# Fitting an antibody to the loops and strands of plastocyanin

How do you cover a greasy patch of protein without stranding the charges around it? This site on Rhizobium plastocyanin mixes exposed hydrophobic side chains with lysines, aspartates and backbone groups. Burying the former is favorable, but the latter need partners to replace the water they lose.

The target sequence: MMAMALLPSLCLAAGLSLTATAASAATIEVTMEKLGFNPAVVTAHPGDTIVWRNKDMIDHTATSKGNFDVVISAGKSGSTVVKVDGAVDYICRYHPNMKGRIEVGR

The starting antibody Fv: VH: EVQLVESGAEVKKPGSSVKVSCKASGYTFNDDDMHWVRQAPGQGLEWMGGINPDFDLEYYAQKFQGRVTITADESTSTAYMELSSLRSEDTAVYYCARDETDEGNPLDVWGQGTTVTVSS VL: QSALTQPASVSGSLGQSVTISCTGTSSDVGKLLYISWYQQHPGKAPNLMIYETKKPPGVSNRFSGSKSGNTASLTISGLQAEDEADYYCSSPGSYRPFVFGGGTKLTVL

The predicted pose of the binder on its target:
């Protein structure tokens, strides 16, 4: 008769996996090319960062009056930290037919 | 039919201000930007500035920064351009023009022009 | 001085073709993105004739636009007397939505 000793270490792995998924801030890329924001609409959460990447050969801005105004030189990048608010419409103030939208969810 | 109708001709003295109106019809006023372009006698076209009425955001050519104020009144579908501290070289025809957003047709409709004469 | 250079004048005979050039001359206008062309008769407002290669409703097929590198061209074929006018090109600049060329006076002979 062979006695099998079972290792009792099984029940601890069911521990709470309290990997607090503290809302890890995301980075969302928006490119500026051909006088447009791409994607034109993005979804974000408060604390996320929008990275504005200018692929055009002229300067652009990402501007929401009273909210943010970021100048992005030709071929360069800039960034905006998303705040707690609803939908955010923005434009390039140098080329105002360039329009975009950030849908900020909770 | 989209139309832009500007206010009548003006004669002004140096150092004064002028305010030109541009009444839009035939489209939803807040959908498109409105721009101001002037033309001195015998000269070319010069962009002065514009407004995005939906965002209530105005922007100006650097040459005119501090002297020009562009506004819009959605309730009357009217844009305004005010130029202060007038000089003789501000004598020109002042046009409003629509920058159409959805199809991207730049300055596709123009006002008839407002002649502003600055003389002592 | 304009960042867009146009010839001061061009001429052509009735029924012939003429080409008006528009050349970017500074970093302000970049690669001449989204070129537009305007026709202006004396005492009248400008009219949009071409946006890139697209024509607004009512613009004759005799007008066409093209570009290569830093130069855009407006070509008018089958010249008619009413084509005699001033022609302006425009491009977005780095800090403004419209930079105008100096204009070209077309004379129909």
């Amino acid at each position: 008769m062979m006695a099998m000793a079972l290792l009792p270490s099984l029940c601890l792995a069911a521990g709470l996996s309290l990997t607090a998924t503290a809302a890890s801030a995301a980075t969302i890329e928006v490119t500026m090319e051909k006088l447009g924001f791409n994607p034109a609409v993005v979804t974000a959460h408060p604390g996320d960062t929008i990275v504005w990447r200018n692929k055009d050969m002229i300067d652009h801005t990402a501007t929401s009056k009273g909210n943010f105004d970021v100048v992005i030189s030709a071929g360069k990048s800039g960034s905006t930290v998303v705040k707690v608010d609803g939908a955010v419409d923005y434009i390039c103030r140098y080329h105002p037919n360039m329009k975009g939208r950030i849908e900020v969810g909770r | 039919e989209v139309q832009l109708v500007e206010s009548g001709a003006e004669v002004k003295k140096p150092g004064s201000s002028v305010k030109v109106s541009c009444k839009a019809s035939g489209y939803t006023f807040n959908d498109d930007d409105m721009h101001w372009v002037r033309q001195a006698p015998g000269q070319g076209l010069e962009w002065m500035g514009g407004i995005n009425p939906d965002f209530d955001l105005e922007y100006y050519a650097q040459k005119f920064q501090g002297r020009v104020t562009i506004t819009a009144d959605e309730s009357t579908s009217t844009a305004y351009m005010e130029l202060s501290s007038l000089r003789s070289e501000d004598t020109a025809v002042y046009y409003c023009a629509r920058d159409e957003t959805d199809e991207g047709n730049p300055l596709d409709v123009w006002g008839q022009g407002t002649t502003v004469t600055v003389s002592s | 001085q304009s960042a867009l250079t146009q010839p001061a004048s061009v001429s052509g005979s009735l029924g012939q073709s003429v080409t008006i050039s528009c050349t970017g001359t500074s970093s302000d206008v970049g690669k001449l993105l989204y070129i537009s062309w305007y026709q202006q008769h004396p005492g009248k407002a400008p009219n949009l004739m071409i946006y890139e290669t697209k024509k607004p409703p009512g613009v004759s097929n005799r007008f066409s636009g093209s570009k290569s590198g830093n130069t855009a061209s407006l070509t008018i074929s089958g010249l008619q007397a009413e084509d005699e006018a001033d022609y302006y090109c425009s491009s977005p600049g780095s800090y403004r939505p419209f930079v105008f060329g100096g204009g070209t006076k077309l004379t129909v002979l």

Every structure and binding outcome here is a computed prediction, and nothing has been measured. Binder residues carry VH or VL, while unprefixed residues belong to the target. Numbering is sequential along each chain.

## Step 1: VH N52V/L57Y/E100W

The modelled interface improves over the start, making this the current lead. In CDR-H2, VH V52 settles against P96 and K99, which asparagine only grazed, and VH Y57 covers P96 as well as I91. In CDR-H3, VH W100 gives up a backbone hydrogen bond to N97. Better nonpolar packing may outweigh that loss.

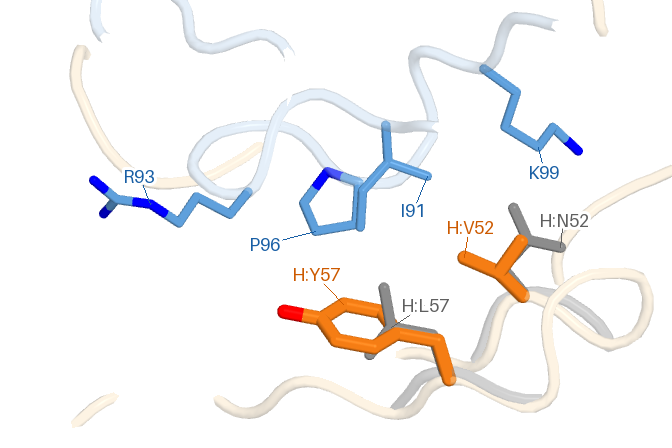
VH L57Y/N52V near I91, R93, P96 and K99, with the old binder overlaid on the new pose: old side chains gray, new ones orange, target blue. Here and below, any dashes link polar atoms that lie close in one sampled model; the description keeps to bonds found in a majority of the models.

## Step 2: VH D99T/E103Y/N105H

These CDR-H3 substitutions worsen the modelled interface and are dropped. VH T99 loses the aspartate's hydrogen bond to N97, a plausible cost. The new rings add little: VH Y103 still meets K34, and VH H105 keeps the asparagine's contacts while also leaning on L35.

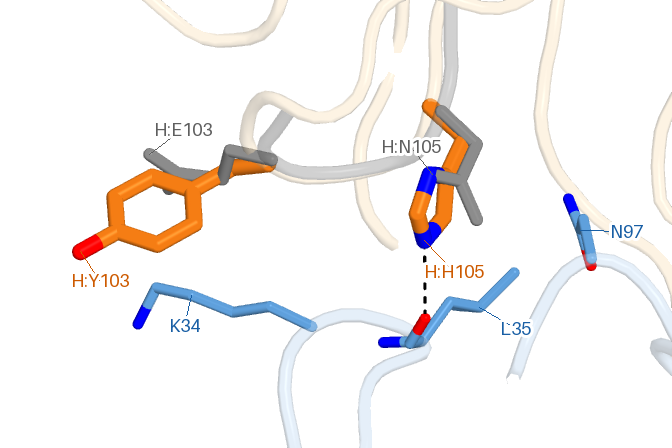
VH N105H/E103Y beside K34, L35 and N97.

## Step 3: VH D33Q/VL G93I

The modelled interface deteriorates, so the current lead stays. In CDR-H1, neutral VH Q33 touches P96 and hydrogen-bonds to N97 but forfeits the K99 salt bridge. In CDR-L3, VL I93 retains the backbone hydrogen bond to H95, although the pose shifts and VL S94 loses its own. Lost charge or added bulk could be responsible.

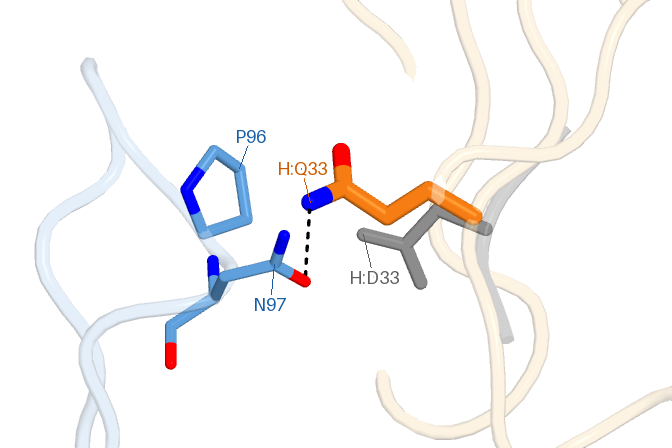
VH D33Q near P96 and N97, with the old binder overlaid on the new pose.

## Step 4: VH N105Y/VL Y95R

This pair improves the modelled interface and is carried forward. In CDR-L3, tyrosine simply rested against Y94, whereas VL R95 also hydrogen-bonds to it and forms a salt bridge with D59. That pairing is the likelier source of the gain, since VH Y105 lets go of L35 and N97.

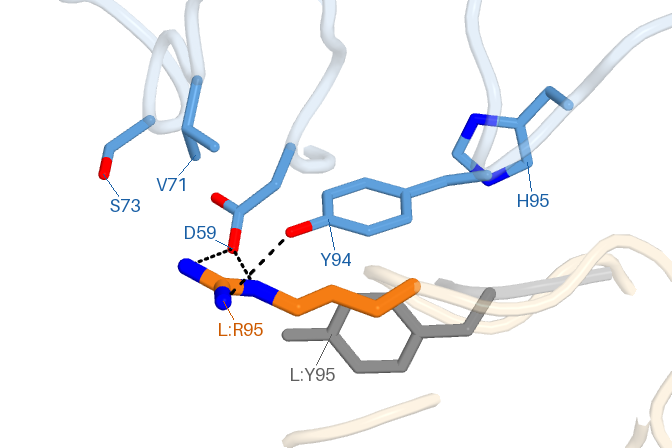
VL Y95R among D59, Y94 and H95.

## Step 5: VH V52W/F55K/VL P97E

The modelled interface deteriorates sharply, and the trio is discarded. VH W52 leaves P96 for D89, I91 and K99. Nearby in CDR-H2, VH K55 trades aromatic packing for a D89 salt bridge, but sits close to positively charged R101. Repulsion or crowding may outweigh the hydrogen bonds that VL E97, in CDR-L3, gains with N97.

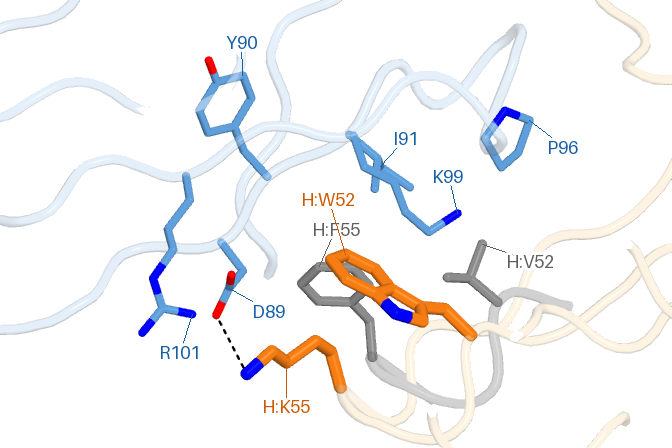
VH F55K/V52W near D89, I91, P96, K99 and R101.

## Step 6: VH D33N/Y57D/Y59R

The result is a poorer modelled interface, leaving the current lead in place. VH N33 exchanges the K99 salt bridge for a hydrogen bond to N97. In CDR-H2, VH D57 only brushes I91 and R93, while VH R59 leaves P96 and approaches the like charge of R93. Both packing and charge matching appear to suffer.

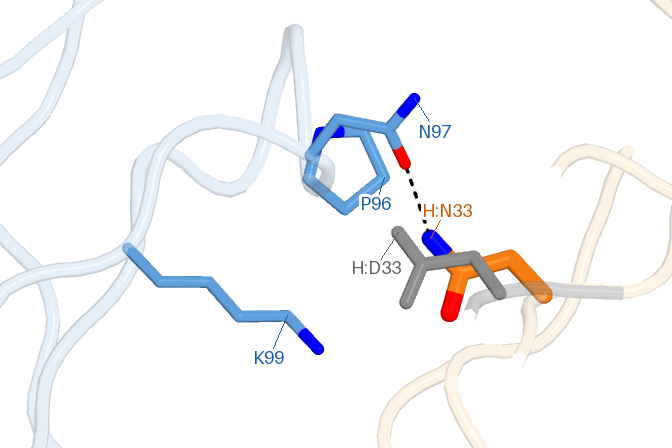
VH D33N beside P96, N97 and K99.

## Step 7: VL Y34L/R95K

The modelled interface deteriorates, and neither substitution is kept. In CDR-L1, VL L34 still touches K34 and L35 but lacks the hydroxyl for hydrogen bonding to D56 and the K34 backbone. VL K95 loses the D59 salt bridge and the Y94 hydrogen bond, suggesting that charge alone cannot replace arginine's reach and geometry.

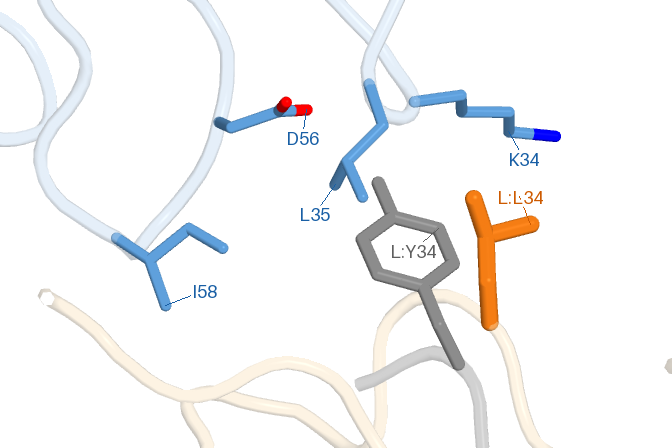
VL Y34L near K34, L35, D56 and I58.

## Step 8: VH V52I/VL P92V/G93N

A large deterioration of the modelled interface rules this set out. VH I52 still meets P96, VL N93 keeps its backbone bond to H95, and VL V92 moves from I58 to L35 and H95. These modest changes do not explain the loss. Replacing proline and glycine may disturb the shape of CDR-L3.

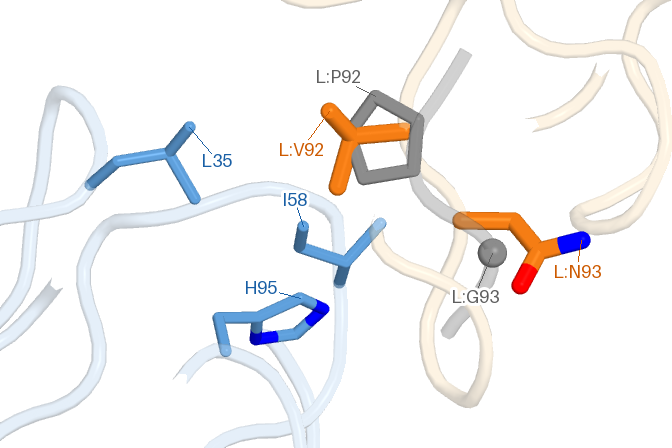
VL P92V/G93N beside L35, I58 and H95.

## Step 9: VH F55G/VL K31T/L33I

The modelled interface worsens, so the current lead holds. VH G55 has no side chain to replace the ring that lay across D89, I91 and K99, probably leaving that strand surface uncovered. In CDR-L1, VL T31 stays with M57 while VL I33 moves from M57 to L35.

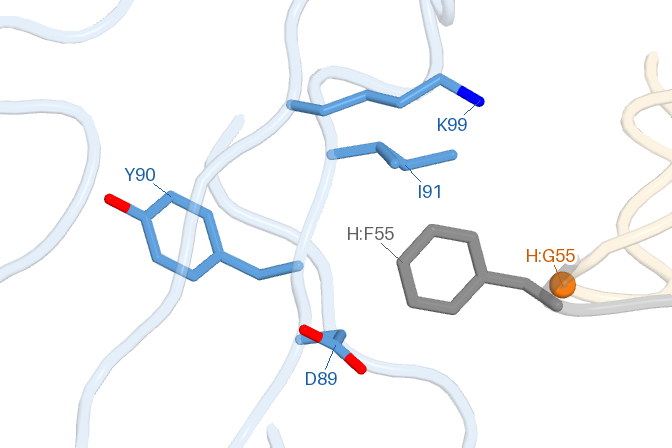
VH F55G opposite D89, Y90, I91 and K99.

## Step 10: VL K31E/P92L/R95K

Here the modelled interface deteriorates markedly, and nothing is retained. VL E31 releases M57, and VL L92 swaps I58 for L35 and H95. VL K95 again fails to reproduce arginine's bonds to D59 and Y94. Losses in CDR-L1 and CDR-L3 may be adding up.

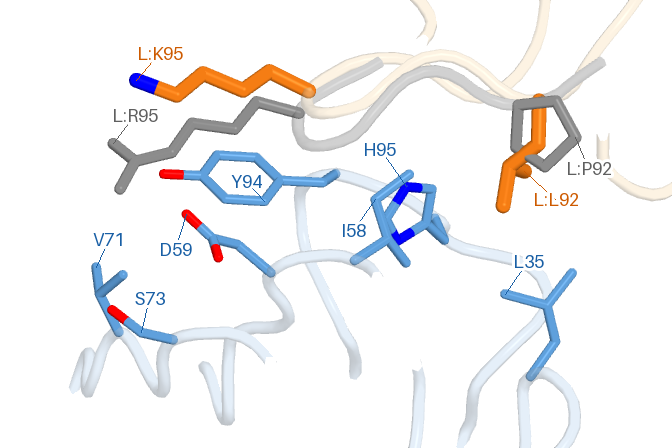
VL R95K/P92L near L35, I58, D59, Y94 and H95.

## Step 11: VH Y57Q/VL K31H

The modelled interface is essentially unchanged, and the current lead stays. VL H31 touches M57 as lysine did. VH Q57 gives up the tyrosine's packing against I91 and R93 with no clear penalty, so the ring seems dispensable in this setting.

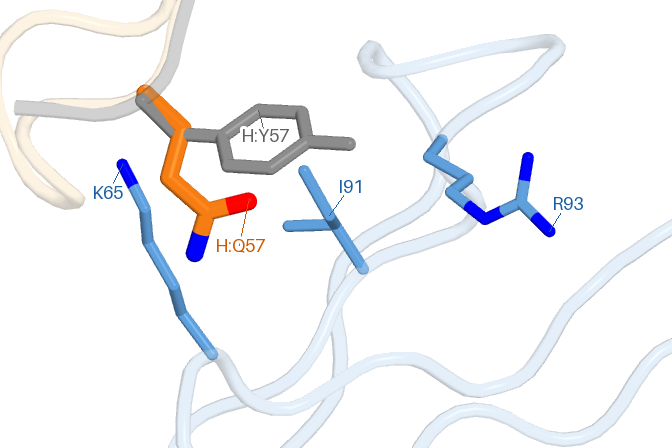
VH Y57Q beside K65, I91 and R93.

## Step 12: VH G104P/VL S94N

The modelled interface improves, and both substitutions join the current lead. In CDR-L3, VL N94 preserves serine's hydrogen bonds to D59, adding packing and a backbone-to-backbone bond there. VH P104, like the glycine before it, makes no lasting contact, though it might help by stiffening CDR-H3.

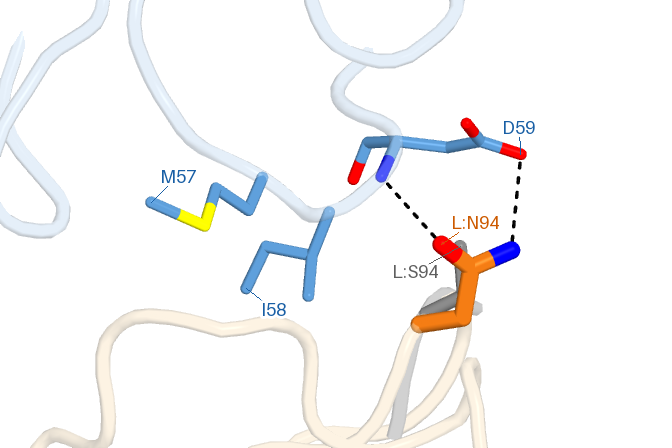
VL S94N alongside M57, I58 and D59.

## Step 13: VH V52D/Y57I

The modelled interface holds level, so the pair is not adopted. VH D52 exchanges P96 packing for a salt bridge to K99, and VH I57 touches K65 and I91 but not R93. Meanwhile VH F55 loses K99 and VL N94 loses its backbone-to-backbone bond. Gains and losses may cancel.

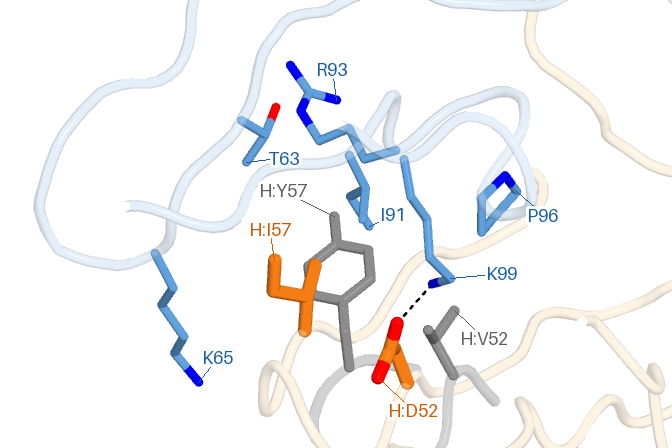
VH Y57I/V52D near K65, I91, R93, P96 and K99.

## Step 14: VH V52D/F55L/VL R96E

This combination improves the modelled interface and becomes the current lead. VH D52 again pairs with K99, while the smaller VH L55 touches only D89. The retained VH Y57 gains hydrogen bonds to S64 and the D89 backbone, which may explain the difference from step 13. In CDR-L3, VL E96 only skims Y94 and H95, as arginine did.

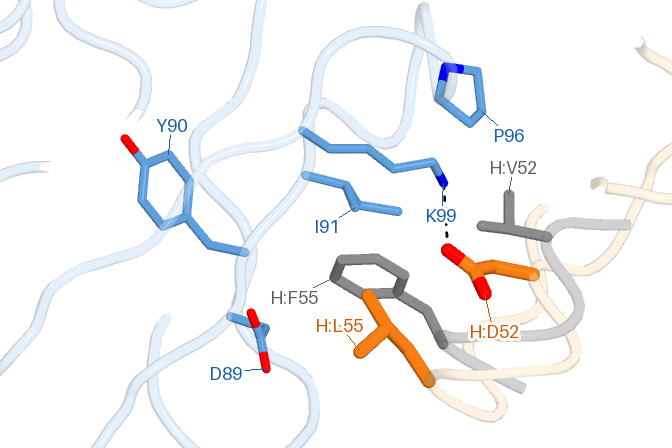
VH F55L/V52D near D89, I91, P96 and K99.

## Step 15: VH Y57I/D99E/VL N94S

The modelled interface deteriorates steeply, and the set is rejected. VH I57 keeps I91 but loses the hydrogen bonds to S64 and the K65 and D89 backbones. The longer VH E99 no longer bonds to N97, and VL S94 lets go of D59 while gaining a backbone bond to H95. Losing polar anchors in several loops at once is the likely cause.

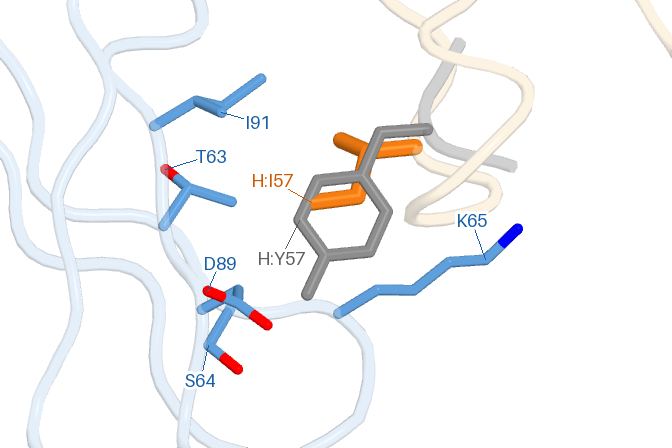
VH Y57I among S64, K65, D89 and I91.

## Step 16: VH Y59M/VL V29L/G93N

A much poorer modelled interface leaves the current lead untouched. VH M59 keeps P96 but loses I91, and neighboring VH Y57 loses its bonds to S64 and K65. VL L29, in CDR-L1, remains off the target. VL N93 still bonds to H95 but, as in step 8, may strain a turn suited to glycine.

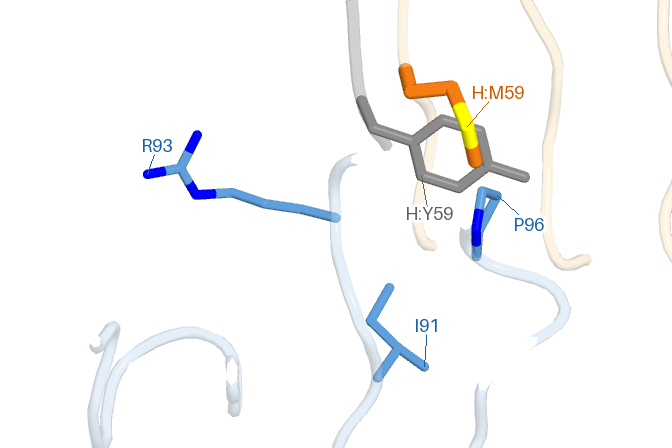
VH Y59M beside I91, R93 and P96.

## Step 17: VH Y57I/P104E/VL P57S

The modelled interface stays about the same, and the substitutions are not kept. VH I57 sheds the tyrosine's hydrogen bonds, VH E104 leaves N97, and VL S57 in CDR-L2 remains out of contact. A new salt bridge from VH D56 to K65 may compensate. VH Y57I alone is therefore unlikely to explain step 15.

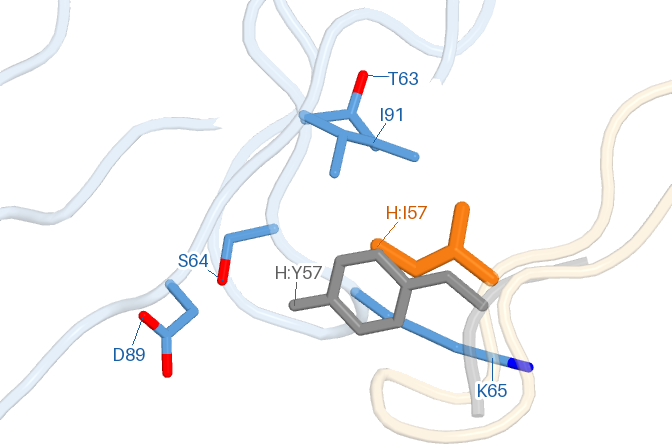
VH Y57I near T63, S64, K65, D89 and I91.

## The resulting design

The best design comes from step 14 and also draws on steps 1, 4 and 12. Its modelled interface is far better than the starting one, and is predicted with confidence.

Its sequence: VH: EVQLVESGAEVKKPGSSVKVSCKASGYTFNDDDMHWVRQAPGQGLEWMGGIDPDLDYEYYAQKFQGRVTITADESTSTAYMELSSLRSEDTAVYYCARDWTDEPYPLDVWGQGTTVTVSS VL: QSALTQPASVSGSLGQSVTISCTGTSSDVGKLLYISWYQQHPGKAPNLMIYETKKPPGVSNRFSGSKSGNTASLTISGLQAEDEADYYCSSPGNREPFVFGGGTKLTVL

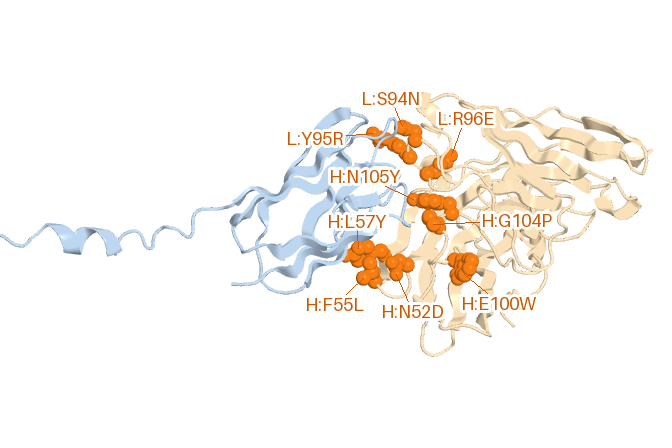
The final complex, with the target pale blue, the binder pale orange and side chains that differ from the start as orange spheres.

## What this target wants

Because substitutions come in groups, individual preferences are inferences. The predictions favor well-placed opposite charges: aspartates at VH 33 and 52 for K99, and arginine at VL 95 for D59. VH E58 also pairs with K65. Hydrogen bonds fill out the interface, from VL N94 to D59, VH D99 to N97 and VL Y34 to the K34 backbone.

For the nonpolar surface, they favor tyrosine at VH 59 over I91 and P96, and proline at VL 92 beside L35, followed by glycine at VL 93. VH 55 suits a hydrophobic side chain. Tyrosine at VH 57 is well connected, though glutamine or isoleucine can be tolerated.

The predictions disfavor neutralizing VH D33, putting lysine at VL 95, replacing that proline and glycine pair, and bringing positive charge close to R93 or R101.